# Editing a minibinder against a YhbY family RNA-binding protein

The target, a YhbY family RNA-binding protein from a Candidatus Bathyarchaeota archaeon (possibly one domain of it): MRGGQKISDVKGEGPSKKKFRRLSERSASAKPKIWVGKAGLTDEFITQLKKQLKVDKLVKVKVQKSFASVHGMNEITGAAAAATGAYVIDVRGRTFTLYREKDDVSETS

The starting 92-residue minibinder: DVRPGRAYRVEKVVTLSDGRPYRIVAQFQDDESLVEEVLRLARELRGLSLEEVKRRIRRFMEEFKRRRPKGYLYIYAIDEKTGKVEPVRPPQ

In silico complex, binder last:
Amino acid sequence: MRGGQKISDVKGEGPSKKKFRRLSERSASAKPKIWVGKAGLTDEFITQLKKQLKVDKLVKVKVQKSFASVHGMNEITGAAAAATGAYVIDVRGRTFTLYREKDDVSETS
Amino acid sequence: DVRPGRAYRVEKVVTLSDGRPYRIVAQFQDDESLVEEVLRLARELRGLSLEEVKRRIRRFMEEFKRRRPKGYLYIYAIDEKTGKVEPVRPPQ
Repeated sequence: MRGGQKISDVKGEGPSKKKFRRLSERSASAKPKIWVGKAGLTDEFITQLKKQLKVDKLVKVKVQKSFASVHGMNEITGAAAAATGAYVIDVRGRTFTLYREKDDVSETS
Repeated sequence: DVRPGRAYRVEKVVTLSDGRPYRIVAQFQDDESLVEEVLRLARELRGLSLEEVKRRIRRFMEEFKRRRPKGYLYIYAIDEKTGKVEPVRPPQ
């Protein structure tokens, strides 16, 4: 059914190709801002990650070795991105970097 | 509205063979045709088992990797009721 697909299923436009490249370069030299510890992706951690993304937009996360050994990095990264609505910029070793536009995060409570 | 070279997020809820709703979330950077390909993929997943979904998504990612070795594509299946993420290991 060509032309029958609705663009409304696209949730929004993320960073441009140029901006994505700049974010990737920044991620390569960035130091981790927060860590996933033995307890994993707890509700408290996700709340903290959302707050950090609101402030910095680009957040590098380090995963403790014991947790990364049990749950592969792709699983951890995917869960964090899904929970925060952020874009995955990079996965490198035991780190991953997420990006979220400031205007995509509402303070409404 | 899709513009080439930008990152996009597509989310679509599909019902699997056991009647459970799963949210398929795809993040990618490519042109207008990839949006259509991702939406078509989501329709193909209706009525499959979770294992069939994982195999189909993995195949899609492998095909994408061959076409665009430097491109990025992340796809997750999320149990809509529990929020549990079912990751699909990317090729390589």

The site takes in the target's strand and loop from Asp9 to Pro15, helical Phe20, the helix running through Asn74 to Ala83, and a strand bearing Tyr87 and Val88. Binding was never measured, and every structure and outcome here is a computed prediction. Each trial edits the working design, the best one so far. Edits always refer to the binder.

## The strands and their flanking loops

What does A7I/Y76A do? Ala7, in the first strand, makes backbone hydrogen bonds with target Gly14 and Pro15 and touches target Tyr87. Tyr76, in the third, rests on target Gly78.

Predicted binding is much stronger, and this becomes the working design. Ile7 keeps the Gly14 bond and adds target Phe20 to its packing, while Ala76 meets target Ala79. Binder Tyr72 now engages target Val88, and binder Ile78 reaches target Ala82. Filling an aromatic patch while trimming bulk against the helix plausibly improves the fit, though neither edit is isolated.

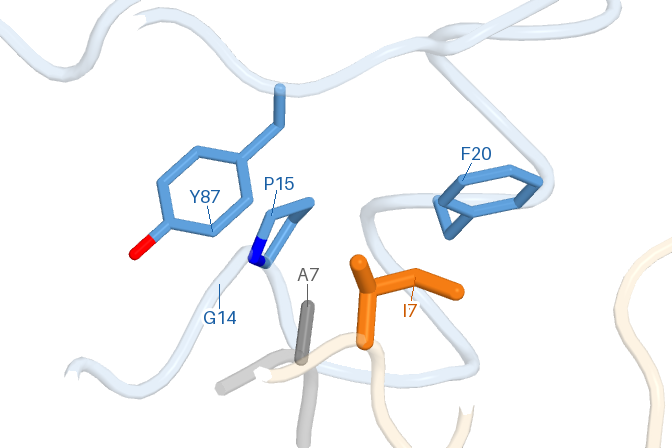
A7I beside target Gly14, Pro15, Phe20 and Tyr87, with the old side chain gray, the new one orange and target residues blue. Only one of the repeated predictions is pictured each time, with dashes for its possible hydrogen bonds; the text follows the consensus of the predictions, so the two can differ.

How does L39K/P87N fare? Leu39, in the first helix, now has no steady target contact, and loop residue Pro87 lies against target Glu75.

The pair is expected to reduce affinity sharply. Lys39 finds no partner, Asn87 only grazes target Ala79, and the binder shifts, losing Tyr72's hold on target Phe20 and on the target Val88 backbone. Proline's ring may have been keeping its loop in shape.

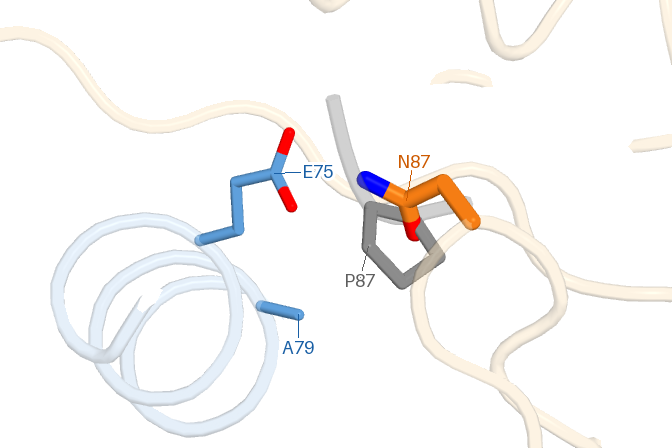
P87N near target Glu75 and Ala79.

What follows from R6A/Y74N? Loop residue Arg6 forms a salt bridge with target Glu13 and contacts target Gly14 and Ser16. Tyr74, in the third strand, covers target Asn74, Thr77, Gly78 and Val88.

This is predicted to be strongly deleterious, leaving no reliable binding pose. A charge pair and a broad aromatic surface go together, and either could matter.

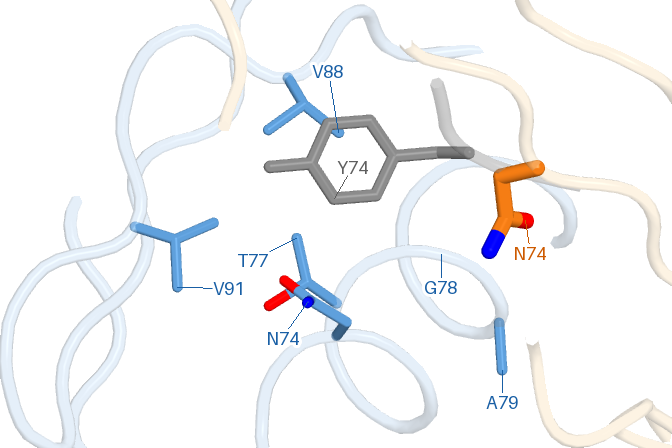
Y74N among target Asn74, Thr77, Gly78, Ala79, Val88 and Val91.

What about V25L/Q27I, in the second strand? Val25 touches target Ala82. Gln27 hydrogen-bonds to the backbone of target Ala86 and Val88 and leans on target Tyr87.

Predicted binding is far weaker, and the model cannot place the binder with confidence. Isoleucine lacks the amide needed for those bonds, and leucine may crowd the target helix.

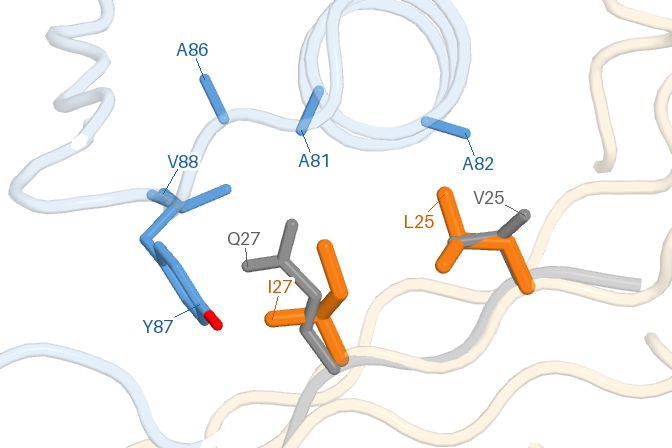
V25L/Q27I laid onto the earlier pose, with target Ala81, Ala82, Ala86, Tyr87 and Val88.

## The rim of the interface

What happens with L39K/K84R? Neither helical Leu39 nor loop residue Lys84 makes steady contact with the target.

The pair is expected to enhance affinity and is carried forward. Arg84 forms a salt bridge with target Asp43, while Lys39 still has no partner. Arginine's long reach and broad charged tip offer a likely explanation, though the edits came together. Since L39K is tolerated here, suspicion for the earlier loss falls on P87N.

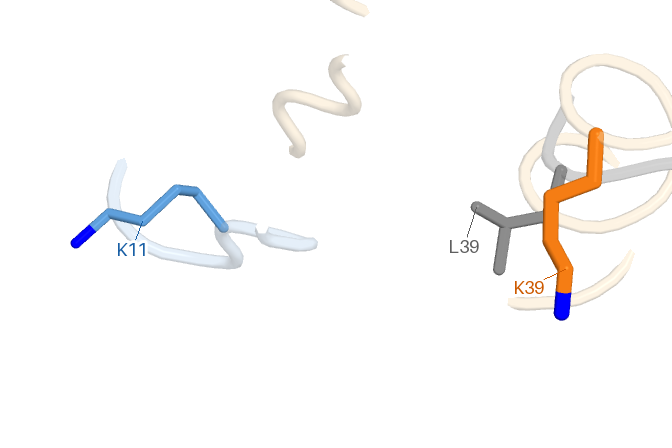
L39K near target Lys11.

Where does P4Y/R84K lead? Pro4, in the N-terminal loop, brushes target Lys17, and Arg84 pairs with target Asp43.

Predicted binding is much weaker. Tyr4 reaches target Phe20, but the salt bridge disappears and the pose moves. The loss exceeds the previous gain, suggesting that replacing Pro4 carries its own cost.

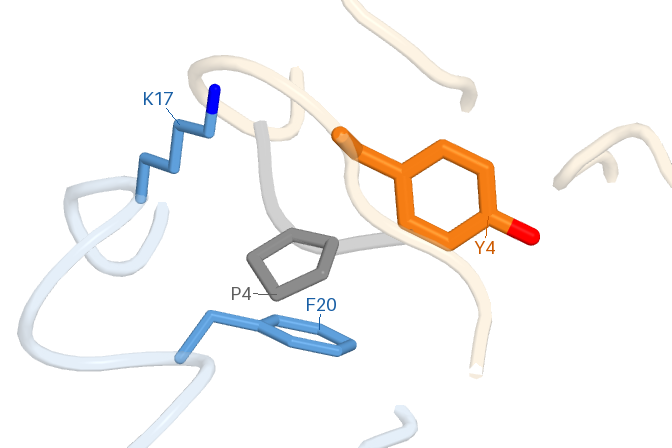
P4Y with target Lys17 and Phe20.

## Along the binder's sheet

How does V13E/A76Y compare? Val13, in the first strand, has no steady target partner, and Ala76 sits against target Ala79.

The combination is predicted to be highly deleterious, with no dependable pose. Restoring tyrosine may crowd the helix. The starting design did dock with Tyr76, however, so glutamate, which suits strands less than valine, may contribute.

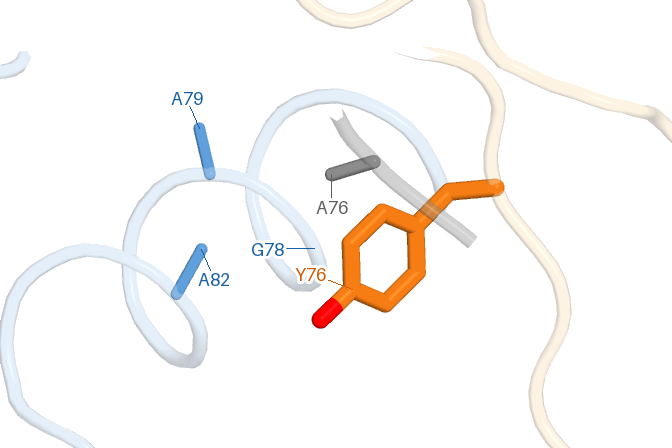
A76Y facing target Gly78, Ala79 and Ala82.

What is the effect of V2I/V10I? Val2, near the N terminus, has no regular target contact, while Val10 in the first strand meets the target's own Val10.

The edits are predicted to be neutral, and the working design stays. Ile2 skims target Val10, and Ile10 lightly touches target Asp9, Val10 and Lys11. These conservative edits keep valine's branched, nonpolar character and seem to add little useful packing.

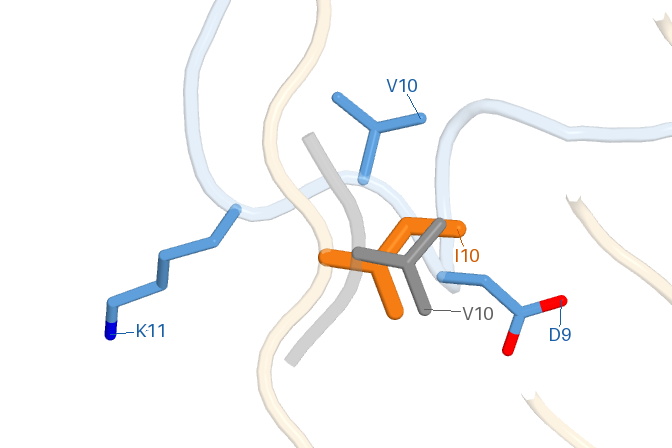
V10I alongside target Asp9, Val10 and Lys11.

What comes of R23E/R84L? Arg23, in the second strand, makes no lasting target contact, whereas Arg84 bridges to target Asp43.

Affinity is expected to fall steeply, and no convincing pose emerges. Leucine cannot form the bridge, but an earlier design docked without it, so the charge reversal at 23 or the exposed leucine may also matter.

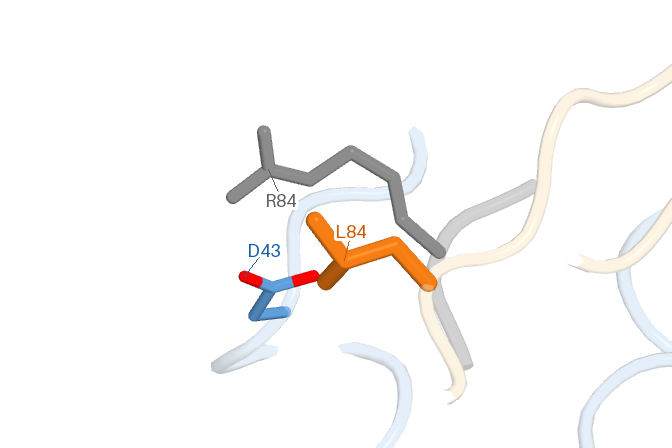
R84L laid onto the earlier pose, with target Asp43.

## Around the target's Tyr87 and Val88

What does Q27F/Y74E change? Gln27 bonds to the target backbone at Ala86 and Val88. Tyr74 spans target Asn74, Thr77, Gly78, Val88 and Val91.

Predicted binding is far weaker, without a trustworthy pose. Phenylalanine cannot supply the side-chain hydrogen bonds, and glutamate would put a charge on a largely nonpolar patch.

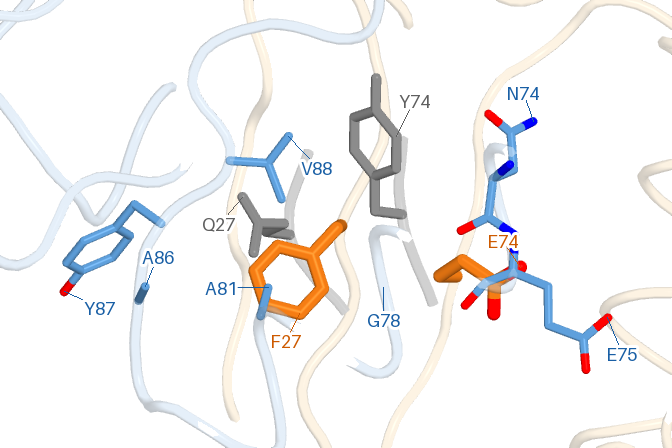
Q27F/Y74E with target Asn74, Glu75, Gly78, Ala81, Ala86, Tyr87 and Val88.

How does K12F/Y72H turn out? Lys12, in the first strand, now lacks a steady partner. Loop residue Tyr72 contacts target Phe20 and Val88 and hydrogen-bonds to the latter's backbone.

The pair is expected to reduce affinity greatly. His72 keeps both packing contacts but not the bond, perhaps because it is too short. Phe12 meets target Ile7, yet binder Arg9 loses its backbone bond to target Lys11, and binder Val10 and Val85 lose contacts too, suggesting a wider loosening.

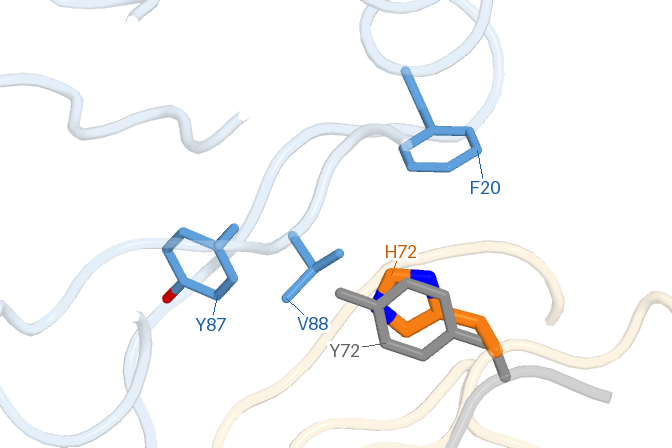
Y72H with target Phe20, Tyr87 and Val88.

What results from R9Q/P87Y? Arg9, in the first strand, pairs its backbone with target Lys11, bonds to the target Gly85 backbone and lies on target Tyr87. Pro87 just reaches target Glu75 and Ala79.

The edits are predicted to be strongly deleterious, and the binder's placement becomes uncertain. Glutamine could keep the strand pairing but may fall short of Gly85, while tyrosine removes proline's restraint on the loop.

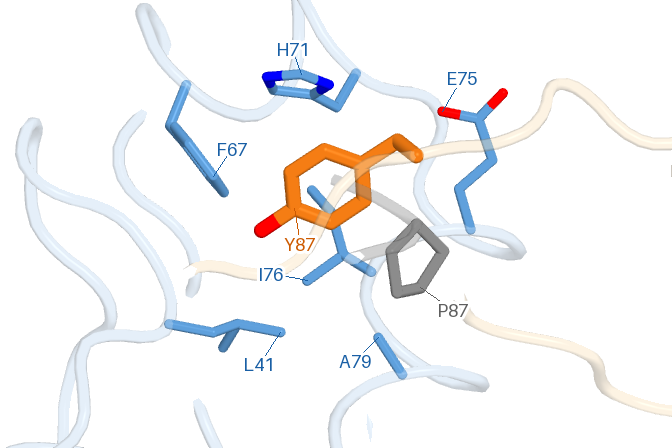
P87Y amid target Leu41, Phe67, His71, Glu75, Ile76 and Ala79.

What about Q27N/R84T? Gln27 bonds to the backbone on either side of target Tyr87, and Arg84 pairs with target Asp43.

Predicted binding is much weaker, with no credible pose. Asparagine retains the amide but is one carbon shorter, so reach may matter as much as chemistry. Threonine also gives up the salt bridge.

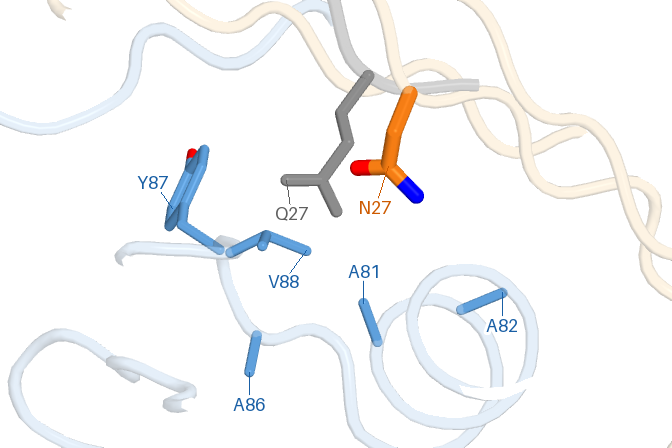
Q27N with target Ala81, Ala82, Ala86, Tyr87 and Val88.

## The target's N-terminal strand

What does V2M/K12V bring? Neither Val2 in the opening loop nor Lys12 in the first strand holds the target steadily.

A large reduction in affinity is expected. Met2 stays free and Val12 touches target Ile7. The pose shifts, costing binder Ile7 its bond to target Gly14 and binder Arg9 its packing on target Tyr87. As with Phe12, a nonpolar contact here may draw the strand out of position.

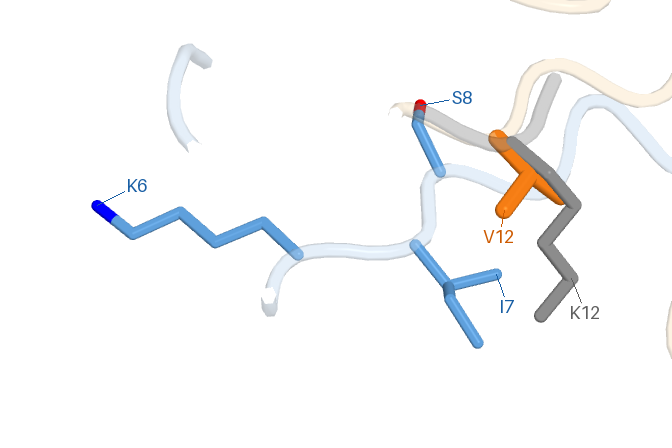
K12V near target Lys6, Ile7 and Ser8.

## Against the target's helix

How does R58F/P90L fare? Arg58, in the second helix, forms a salt bridge with target Glu75. Pro90, in the tail, grazes target Lys38, Ala39, Phe67 and His71.

This is predicted to be deleterious. Phe58 has no steady partner, Leu90 settles against target Glu75, and binder Tyr74 loses target Val91. Nonpolar packing is probably a poor substitute for a positive charge beside glutamate.

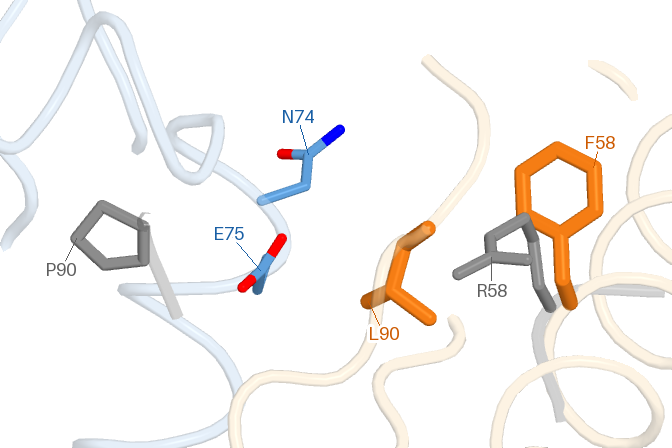
R58F/P90L with target Asn74 and Glu75, the old binder laid onto the new pose.

What happens with A76Y/P87D? Ala76 packs against target Ala79, and Pro87 lightly contacts target Glu75 and Ala79.

Predicted binding is far weaker. Tyr76 presses on target Gly78 and Ala82, and Asp87 lies against target Glu75, a like charge. The binder moves, losing the Arg84 salt bridge and Val25's contact with target Ala82. Crowding and repulsion could both contribute.

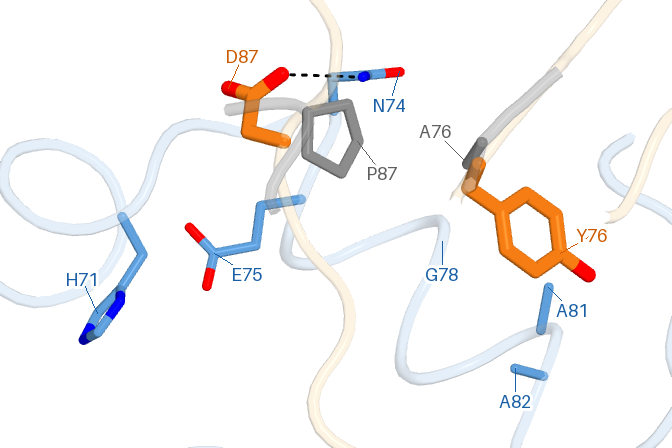
A76Y/P87D with target His71, Asn74, Glu75, Gly78, Ala81 and Ala82, the old binder laid onto the new pose.

What is the effect of K65Q/V88I? Lys65, in the second helix, has no steady target contact, and the binder's loop residue Val88 rests on target Leu41.

The pair is expected to reduce affinity. Gln65 remains unengaged, Ile88 only brushes target Glu75, and binder Val85 also leaves target Leu41. The extra carbon may disturb how the loop sits.

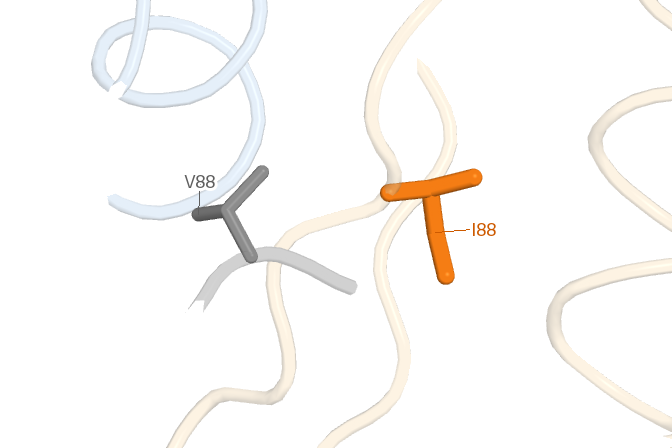
V88I, with the old binder laid onto the new pose and no target residue close enough to draw.

Where does Y72V/P87N lead? Tyr72 packs on target Phe20 and Val88 and bonds to the Val88 backbone, while Pro87 skims target Glu75 and Ala79.

Predicted binding is much weaker, and no pose can be trusted. Valine lacks both ring and hydroxyl, and P87N was already suspect, so the cost cannot be divided.

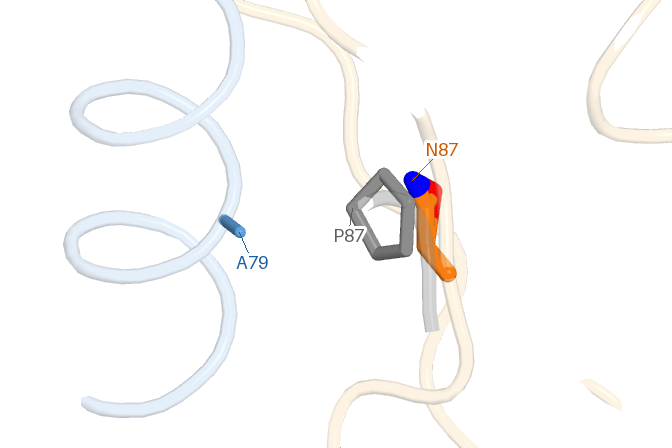
P87N laid onto the earlier pose, with target Ala79.

What does V13L/Y74M do? Val13 has no regular target partner, and Tyr74 covers the patch between the target's helix and its Val88 and Val91.

The edits are predicted to be highly deleterious, with no well-defined pose. Methionine is nonpolar but flexible, and probably cannot stand in for a flat ring. Contacts say nothing about Leu13's share.

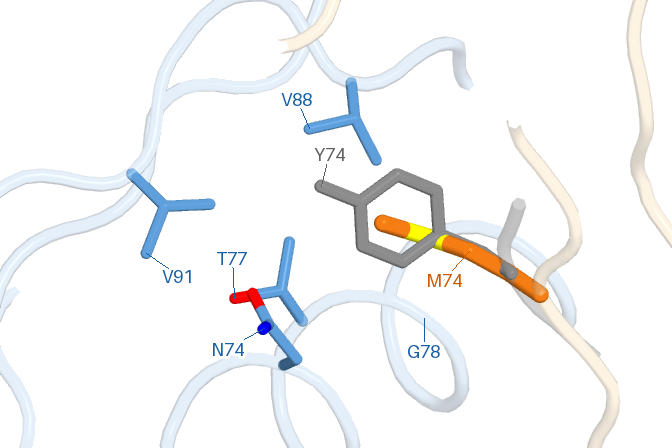
Y74M among target Asn74, Thr77, Gly78, Val88 and Val91.

## What the target wants

The best design carries A7I/L39K/Y76A/K84R. Its modelled interface is confident, and its predicted binding is much stronger than the starting design's.

Its sequence: DVRPGRIYRVEKVVTLSDGRPYRIVAQFQDDESLVEEVKRLARELRGLSLEEVKRRIRRFMEEFKRRRPKGYLYIAAIDEKTGRVEPVRPPQ

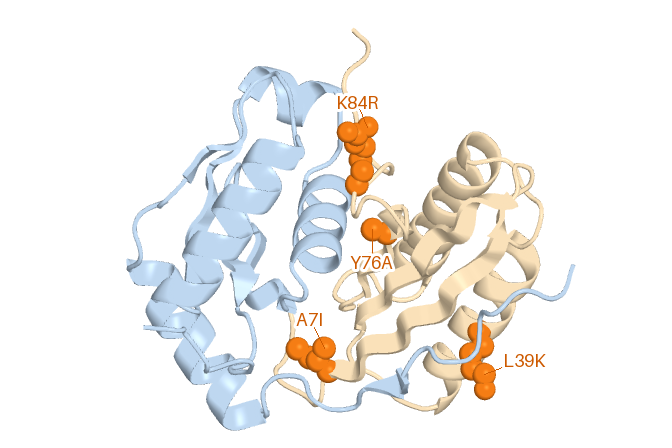
The final complex, with the target pale blue, the binder pale orange and side chains that differ from the start as orange spheres.

Because edits came in pairs, preferences at single positions are inferences. The predictions favor a first strand that pairs with the target backbone, with a branched nonpolar residue at binder position 7 against target Phe20 and Tyr87, and arginine at 9 reaching target Gly85. Binder Gln27 and Tyr72 supply hydrogen bonds to the backbone around target Val88.

Against the target helix, they favor an aromatic ring at binder position 74, a small residue at 76, and nonpolar packing from Val25 and Ile78. The binder's Val85 and Val88 cover target Leu41, with Pro87 probably shaping that loop. Arginines at binder positions 6, 58 and 84 match target Glu13, Glu75 and Asp43.

The predictions argue against shortening or removing the hydrogen-bonding side chains, losing those positive charges, adding bulk at 76, replacing Pro87 or making position 12 nonpolar.